# Changing a minibinder against a mycobacterial anti-sigma factor

The target was an anti-sigma regulatory factor from Mycobacteriaceae.

Target sequence: MVSYLDDSARFSRMRVAADALSATQIRVEFGSWLQRHFTLSAERFSDLLLAVNEALANAAEFAYTGTPQGGTMDVNAAYDFDSDTLAVTVNDHGRWRVPEPPPVGTSPYSIRGRGIPLMRALADDATIDATPHGTHVTLTWTHLMQSSRSTA

Starting minibinder: PPFMSPEERRRRRRRRILEEYLKEAKKTIDYLIKQIEEKGDKMTPEELKRVKSKLYNLAANYNILSKLLA

A model of the two together, with the target as the first chain:
């Protein structure tokens, strides 16, 4: 069952299928939620979308690799007005398994090893907590509504 | 290079990471399109779905980054 909640401080999608179509739909909905409720620089908006999309893609691609039926993921964003901080979590209930590349014929254009560095470059903080019962990604942006960084 | 503030160094490092991601994403997109065209009929439905899903996600990121870095 998909759970749905949006307001000025919360964005929530619970028990969503951990697949690429659902990840894409959540990214679009997250982007719309950001635009409705926040005034963000183009850079900050893009950072948020890219980092969250990468977290969603990781869950969709890796969490249930050995499970033909797949599984679900939970996506939550929470904005704290007092600290001007947005935290986005992407949780799955699987176990990340990165497929071993084929020894011969490995794609010379692998993007796989760039997802975690990308999230860490785009978010002010990125925490990845992998457990046997699921992986929990938390992405945090502070000073969300201010200019993205001090110019001094 | 000349001395830069810590913030400017962080911004340049971020841009380098994003530029490298864009470059690798383009290469991966082109590769996946070719795989579908050449071998799509030989893939299982699950393999094809996974490849198309990765392609769509990479294309979305590529689109965002291209506009950001232009």

The 70-residue binder lay against the target with two helices. The first met target E43, D47, L118 and L122 and reached the loop around Y109, while the second crossed target L50 and N53. All complexes were modeled, so structures and binding outcomes alike are predictions, not measurements.

Each round changed the incumbent, the best design so far. Residues belong to the binder unless assigned to the target.

## Round 1: E7D

This change shortened E7, which formed a salt bridge from the first helix to target R149. Predicted binding was about the same, and the incumbent stayed. D7 held no lasting contact, suggesting that the bridge was dispensable.

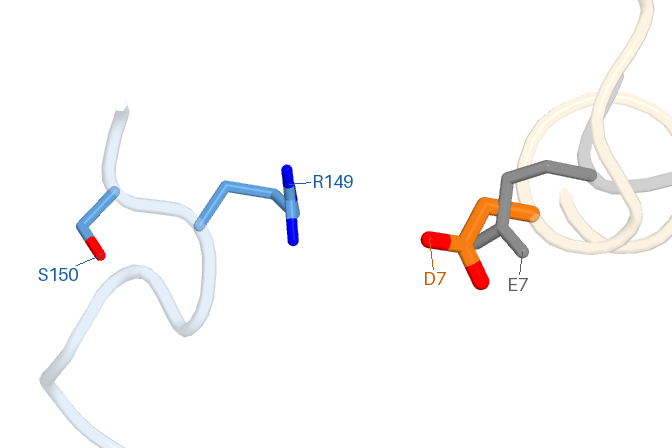
E7D with target R149 and S150, showing the old side chain in gray, the new in orange and target residues in blue. In every panel, a dashed line is a polar contact in that particular model; the description keeps to bonds found in a majority of the models.

## Round 2: K54A

On the second helix, alanine replaced K54, the salt-bridge partner of target E61. The variant was predicted to bind about as well and was not kept. A54 only grazed that glutamate, so this charge pair probably added little.

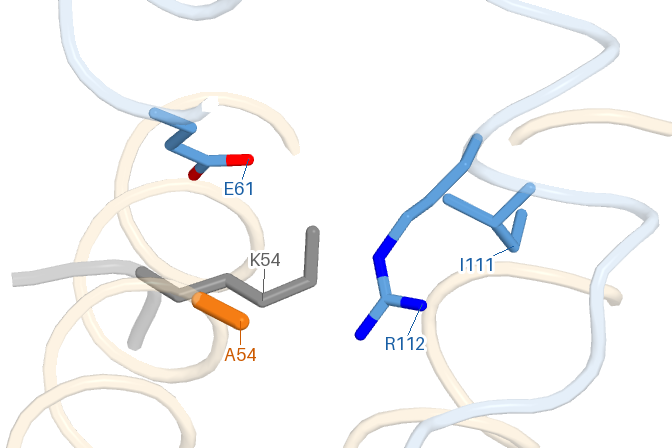
K54A with target E61, I111 and R112.

## Round 3: Y56H

Y56, resting against target T24, became a smaller histidine. Predicted binding hardly moved, and tyrosine stayed. H56 merely brushed target T24 and R27, implying that close packing here mattered little.

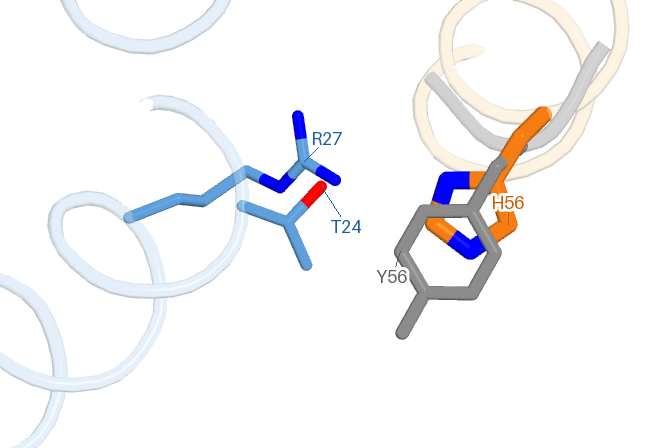
Y56H beside target T24 and R27.

## Round 4: R14M and E46F

R14 formed salt bridges with target E43 and D47, whereas E46 had no regular partner. Changing them to methionine and phenylalanine was predicted to impair binding greatly, and both were dropped. The variant could not be placed reliably. Lost charge pairing is a plausible cause, although E46F may have contributed.

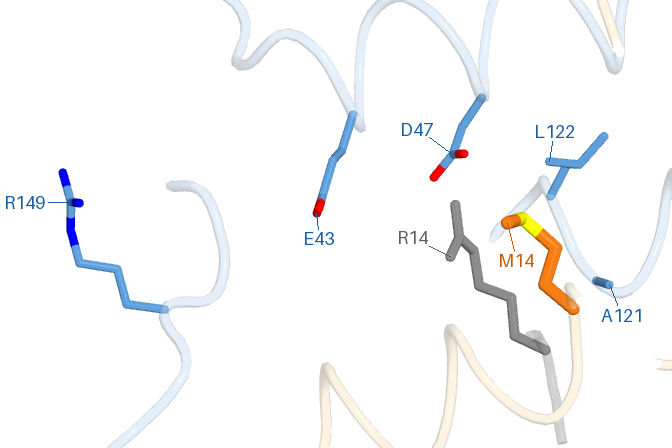
R14M near target E43 and D47.

## Round 5: Y31F

Y31 leaned on S107 in the target loop, and this change removed its hydroxyl. With predicted binding essentially level, the incumbent remained. F31 lay against target G105 and P108, perhaps trading one loop contact for comparable packing.

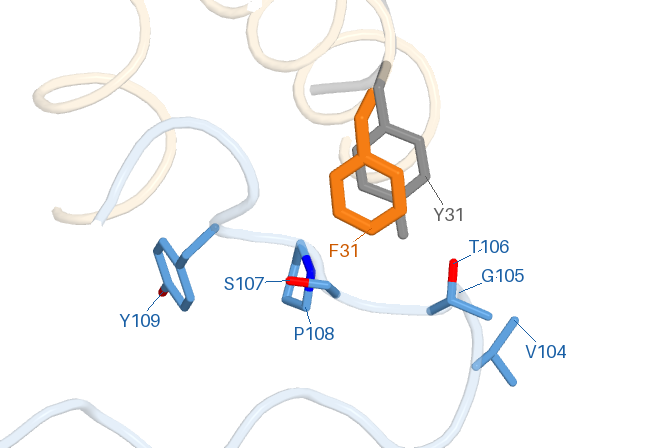
Y31F along the target loop from V104 to Y109.

## Round 6: Y21D and N61Y

Y21 hydrogen-bonded to target E54 and touched target I111 and L118; N61 met target L50 and hydrogen-bonded to target N53. With aspartate and tyrosine in their places, the design was predicted to bind far worse and was discarded. Its position was uncertain. Either a charge beside hydrophobic residues or crowding at position 61 could be responsible.

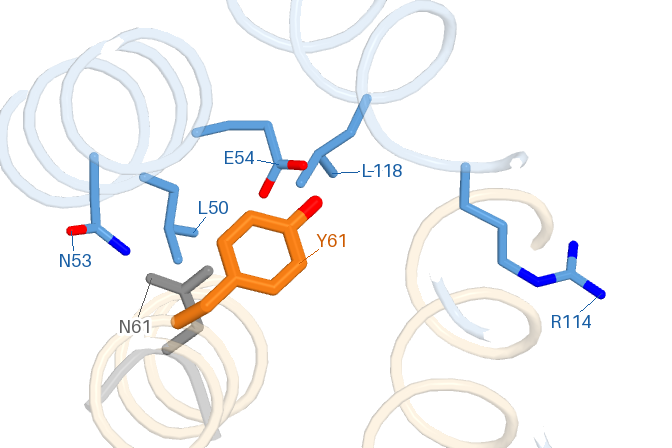
N61Y, overlaid on the earlier design's pose, with target L50, N53 and E54.

## Round 7: R14A and K54A

Alanines replaced R14, paired with target E43 and D47, and K54, paired with target E61. Predicted binding fell sharply, so the incumbent stood. No dependable arrangement emerged. Because K54A alone had been neutral, losing R14 was the likelier cause.

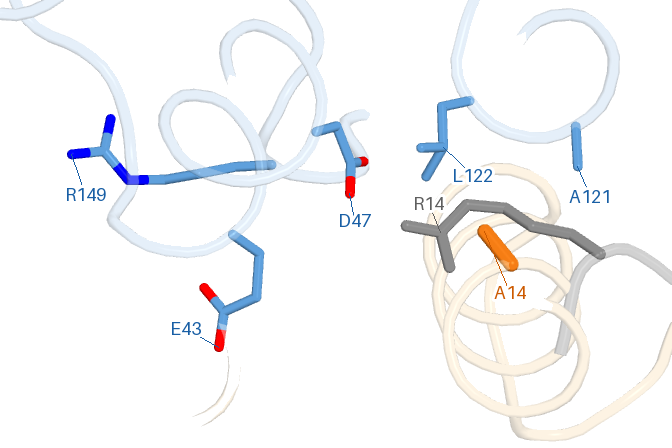
R14A with target E43, D47 and L122.

## Round 8: L18W

L18, which sat against target L122, was enlarged to tryptophan. The change was predicted to impair binding and was rejected. The model left the new contacts unresolved, but the ring may have been too large for a space that suited leucine.

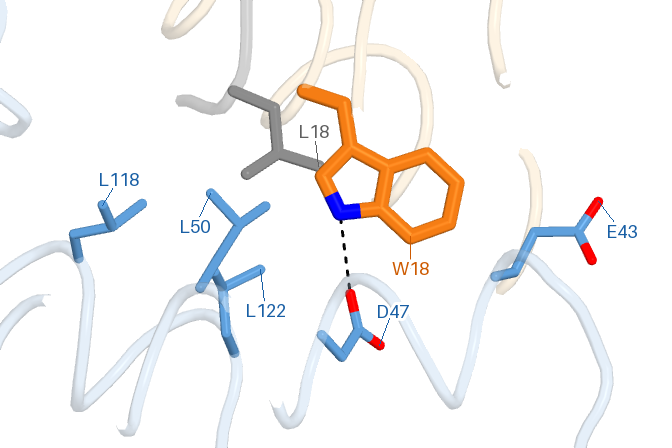
L18W among target L50, L118 and L122.

## Round 9: R11L and R14S

Leucine replaced R11, near the similarly charged target R149, and serine replaced R14, the partner of target E43 and D47. This variant was predicted to bind much worse and was set aside. It had no trustworthy placement. Any relief of repulsion was probably outweighed by losing R14, though that residue was not changed alone.

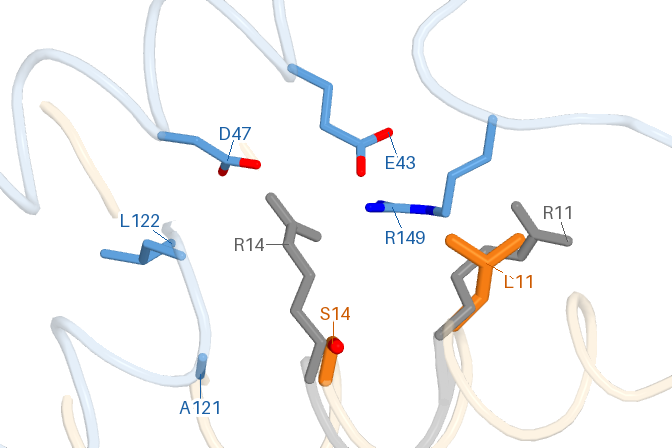
R11L and R14S, overlaid on the earlier design's pose, with target E43, D47 and R149.

## Round 10: A60G

A60 lightly touched target R27, and glycine removed its methyl group. The prediction showed no real difference in binding, so alanine stayed. G60 made similarly faint contact, suggesting that the methyl had contributed little.

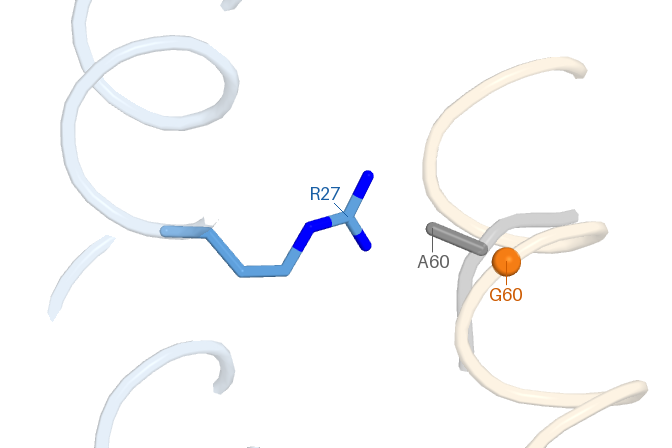
A60G opposite target R27.

## Round 11: S53D and N61R

S53, against target A20, became aspartate, while N61, against target L50 and N53, became arginine. Together they were predicted to impair binding, and neither was retained. The complex was too uncertain to show new contacts. A long arginine may fit poorly where asparagine hydrogen-bonded, but S53D could share the blame.

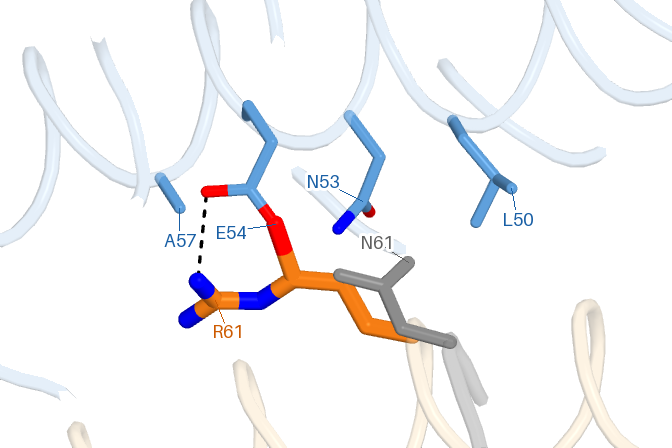
N61R with target L50, N53, E54 and A57.

## Round 12: E20K and Y21F

E20K reversed a charge paired with target R114, and Y21F removed the hydroxyl bonded to target E54. The design was predicted to bind worse, leaving the incumbent in place. Its orientation was unclear, and the loss of either polar interaction might account for the result.

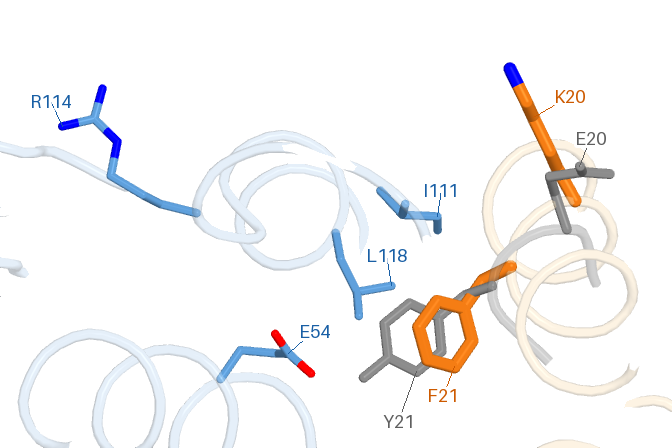
E20K and Y21F with target E54, I111, R114 and L118.

## Round 13: E24R and A60F

Arginine replaced E24, which lay against target R114, and phenylalanine replaced A60, which just reached target R27. The pair was predicted to improve binding greatly, and this design became the incumbent.

R24 hydrogen-bonded to the backbone of target S110 and touched target I111, despite the nearby positive charge of target R112. F60 settled against target R27, L49 and N53. Elsewhere, M43 and E47 reached target V104, while the E20 bridge to target R114 and the Y21 bond to target E54 disappeared. Filling unused space and gripping the loop could both have helped; neither change can be credited alone.

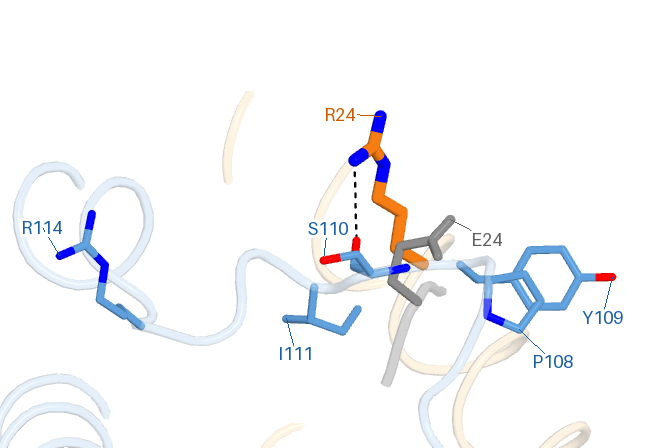
E24R beside target S110, I111 and R114.

## Round 14: E20I

E20, now without a stable partner, became isoleucine. Predicted binding was roughly unchanged, and glutamate stayed. I20 also stood clear of the target, which probably explains the tolerance, although N61 lost a hydrogen bond to target E54.

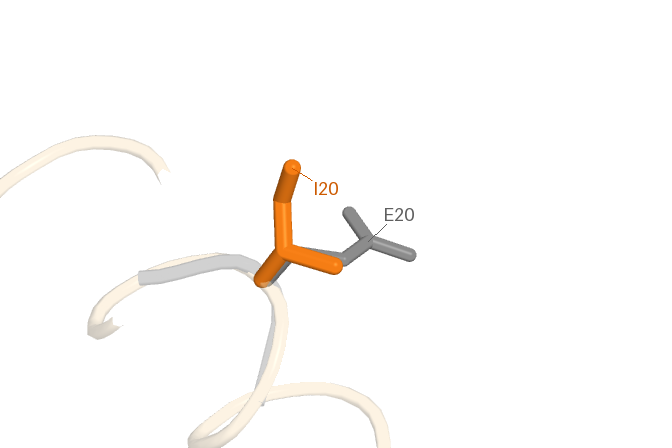
E20I, with no target residue close enough to draw.

## Round 15: L18A and V51F

L18, against target L122, shrank to alanine, and V51, skimming target V104 and G105, grew to phenylalanine. The variant was predicted to bind far worse and was dropped. Neither new residue held a contact, and M43, E47 and R50 lost their packing around target P103 and V104. A gap at position 18, a disturbed loop, or both may have been responsible.

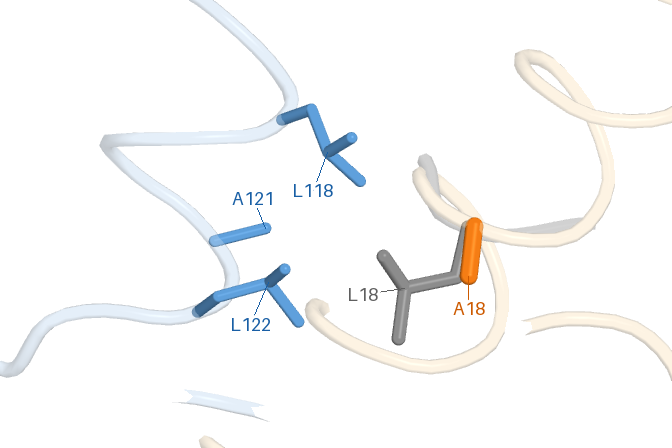
L18A facing target L118, A121 and L122.

## Round 16: Y21F

Y21, nestled against target I111 and L118, lost its hydroxyl, this time with no accompanying change. That was predicted to impair binding severely, so tyrosine remained. F21 kept the same packing, and the incumbent already lacked the Y21 bond to target E54. The hydroxyl seemed to matter, but the contacts did not explain why.

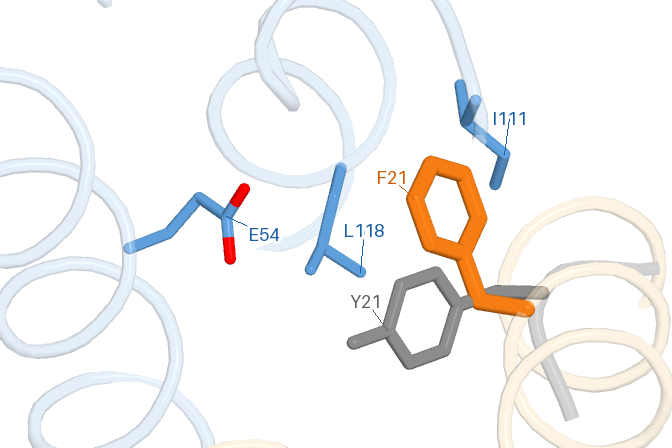
Y21F with target E54, I111 and L118.

## Round 17: N57E

Glutamate replaced N57, which in the incumbent hydrogen-bonded to target N53. The design was predicted to bind worse and was not adopted. E57 lost that bond and sat near target E54 and E61, where like charges probably repelled it.

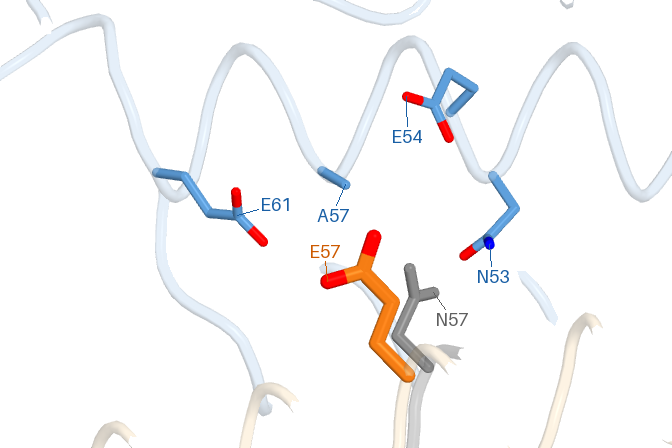
N57E near target N53, E54 and E61.

## Round 18: Y21W and T28E

Y21, against target I111 and L118, became tryptophan; T28, hydrogen-bonded to the backbone of target Y109, became glutamate. Predicted binding was far worse, and the incumbent held. W21 touched target R114 and L118, while E28 met target S110 without the backbone bond. Either the altered ring packing or the missing bond could explain the decline.

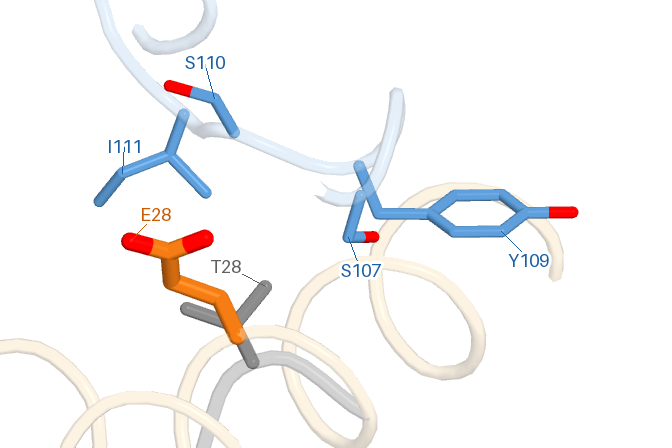
T28E with target S107, Y109, S110 and I111.

## Round 19: L22R

L22, on the first helix with no sustained target contact, became arginine. This design was predicted to bind better and became the incumbent. R22 made no lasting contact either, although neighboring Y21 gained packing against target G115. The benefit may have been indirect, and the contacts did not establish its cause.

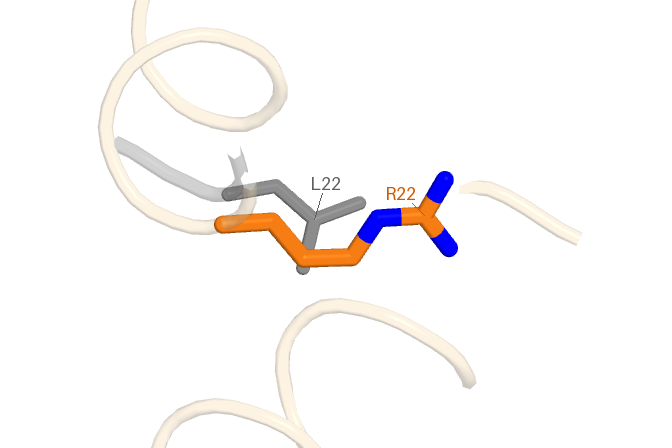
L22R, with no target residue within drawing distance.

## What the target wants from a binder

The best design carried L22R, E24R and A60F and was predicted to bind far better than the start.

Final sequence: PPFMSPEERRRRRRRRILEEYRKRAKKTIDYLIKQIEEKGDKMTPEELKRVKSKLYNLAFNYNILSKLLA

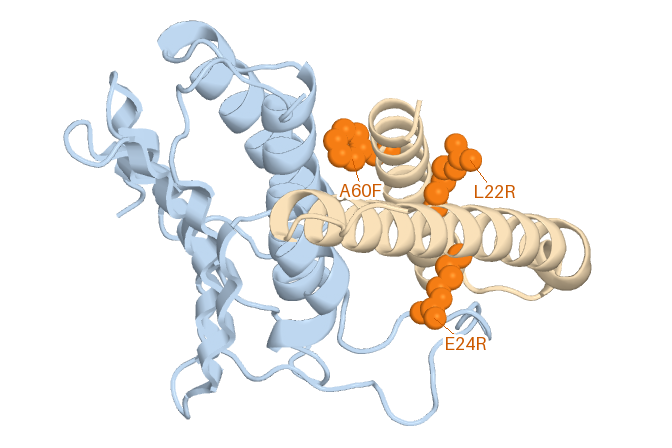
The final complex, with the target pale blue, the binder pale orange and L22R, E24R and A60F as orange spheres.

On the first helix, the predictions favor arginine at 14 facing target E43 and D47, a medium-sized hydrophobic residue at 18 against target L122, and tyrosine at 21 against target I111 and L118. They also favor arginine over leucine at 22. Along the target loop, position 31 accepted either tyrosine or phenylalanine.

R24 beside target I111 and F60 against target R27, L49 and N53 were favored as a pair. On the second helix, the models also support neutral hydrogen-bonding side chains at 57 and 61 near target N53. I64, L65 and L68 supplied packing around target S46 and L50 but were not tested.

The predictions argue against an acid at 57, tryptophan at 18 and removal of the Y21 hydroxyl. Paired changes further caution against losing the charge at 14 or adding bulk at 61. Salt bridges were not equally valuable: those at 7 and 54 could be removed with little predicted effect.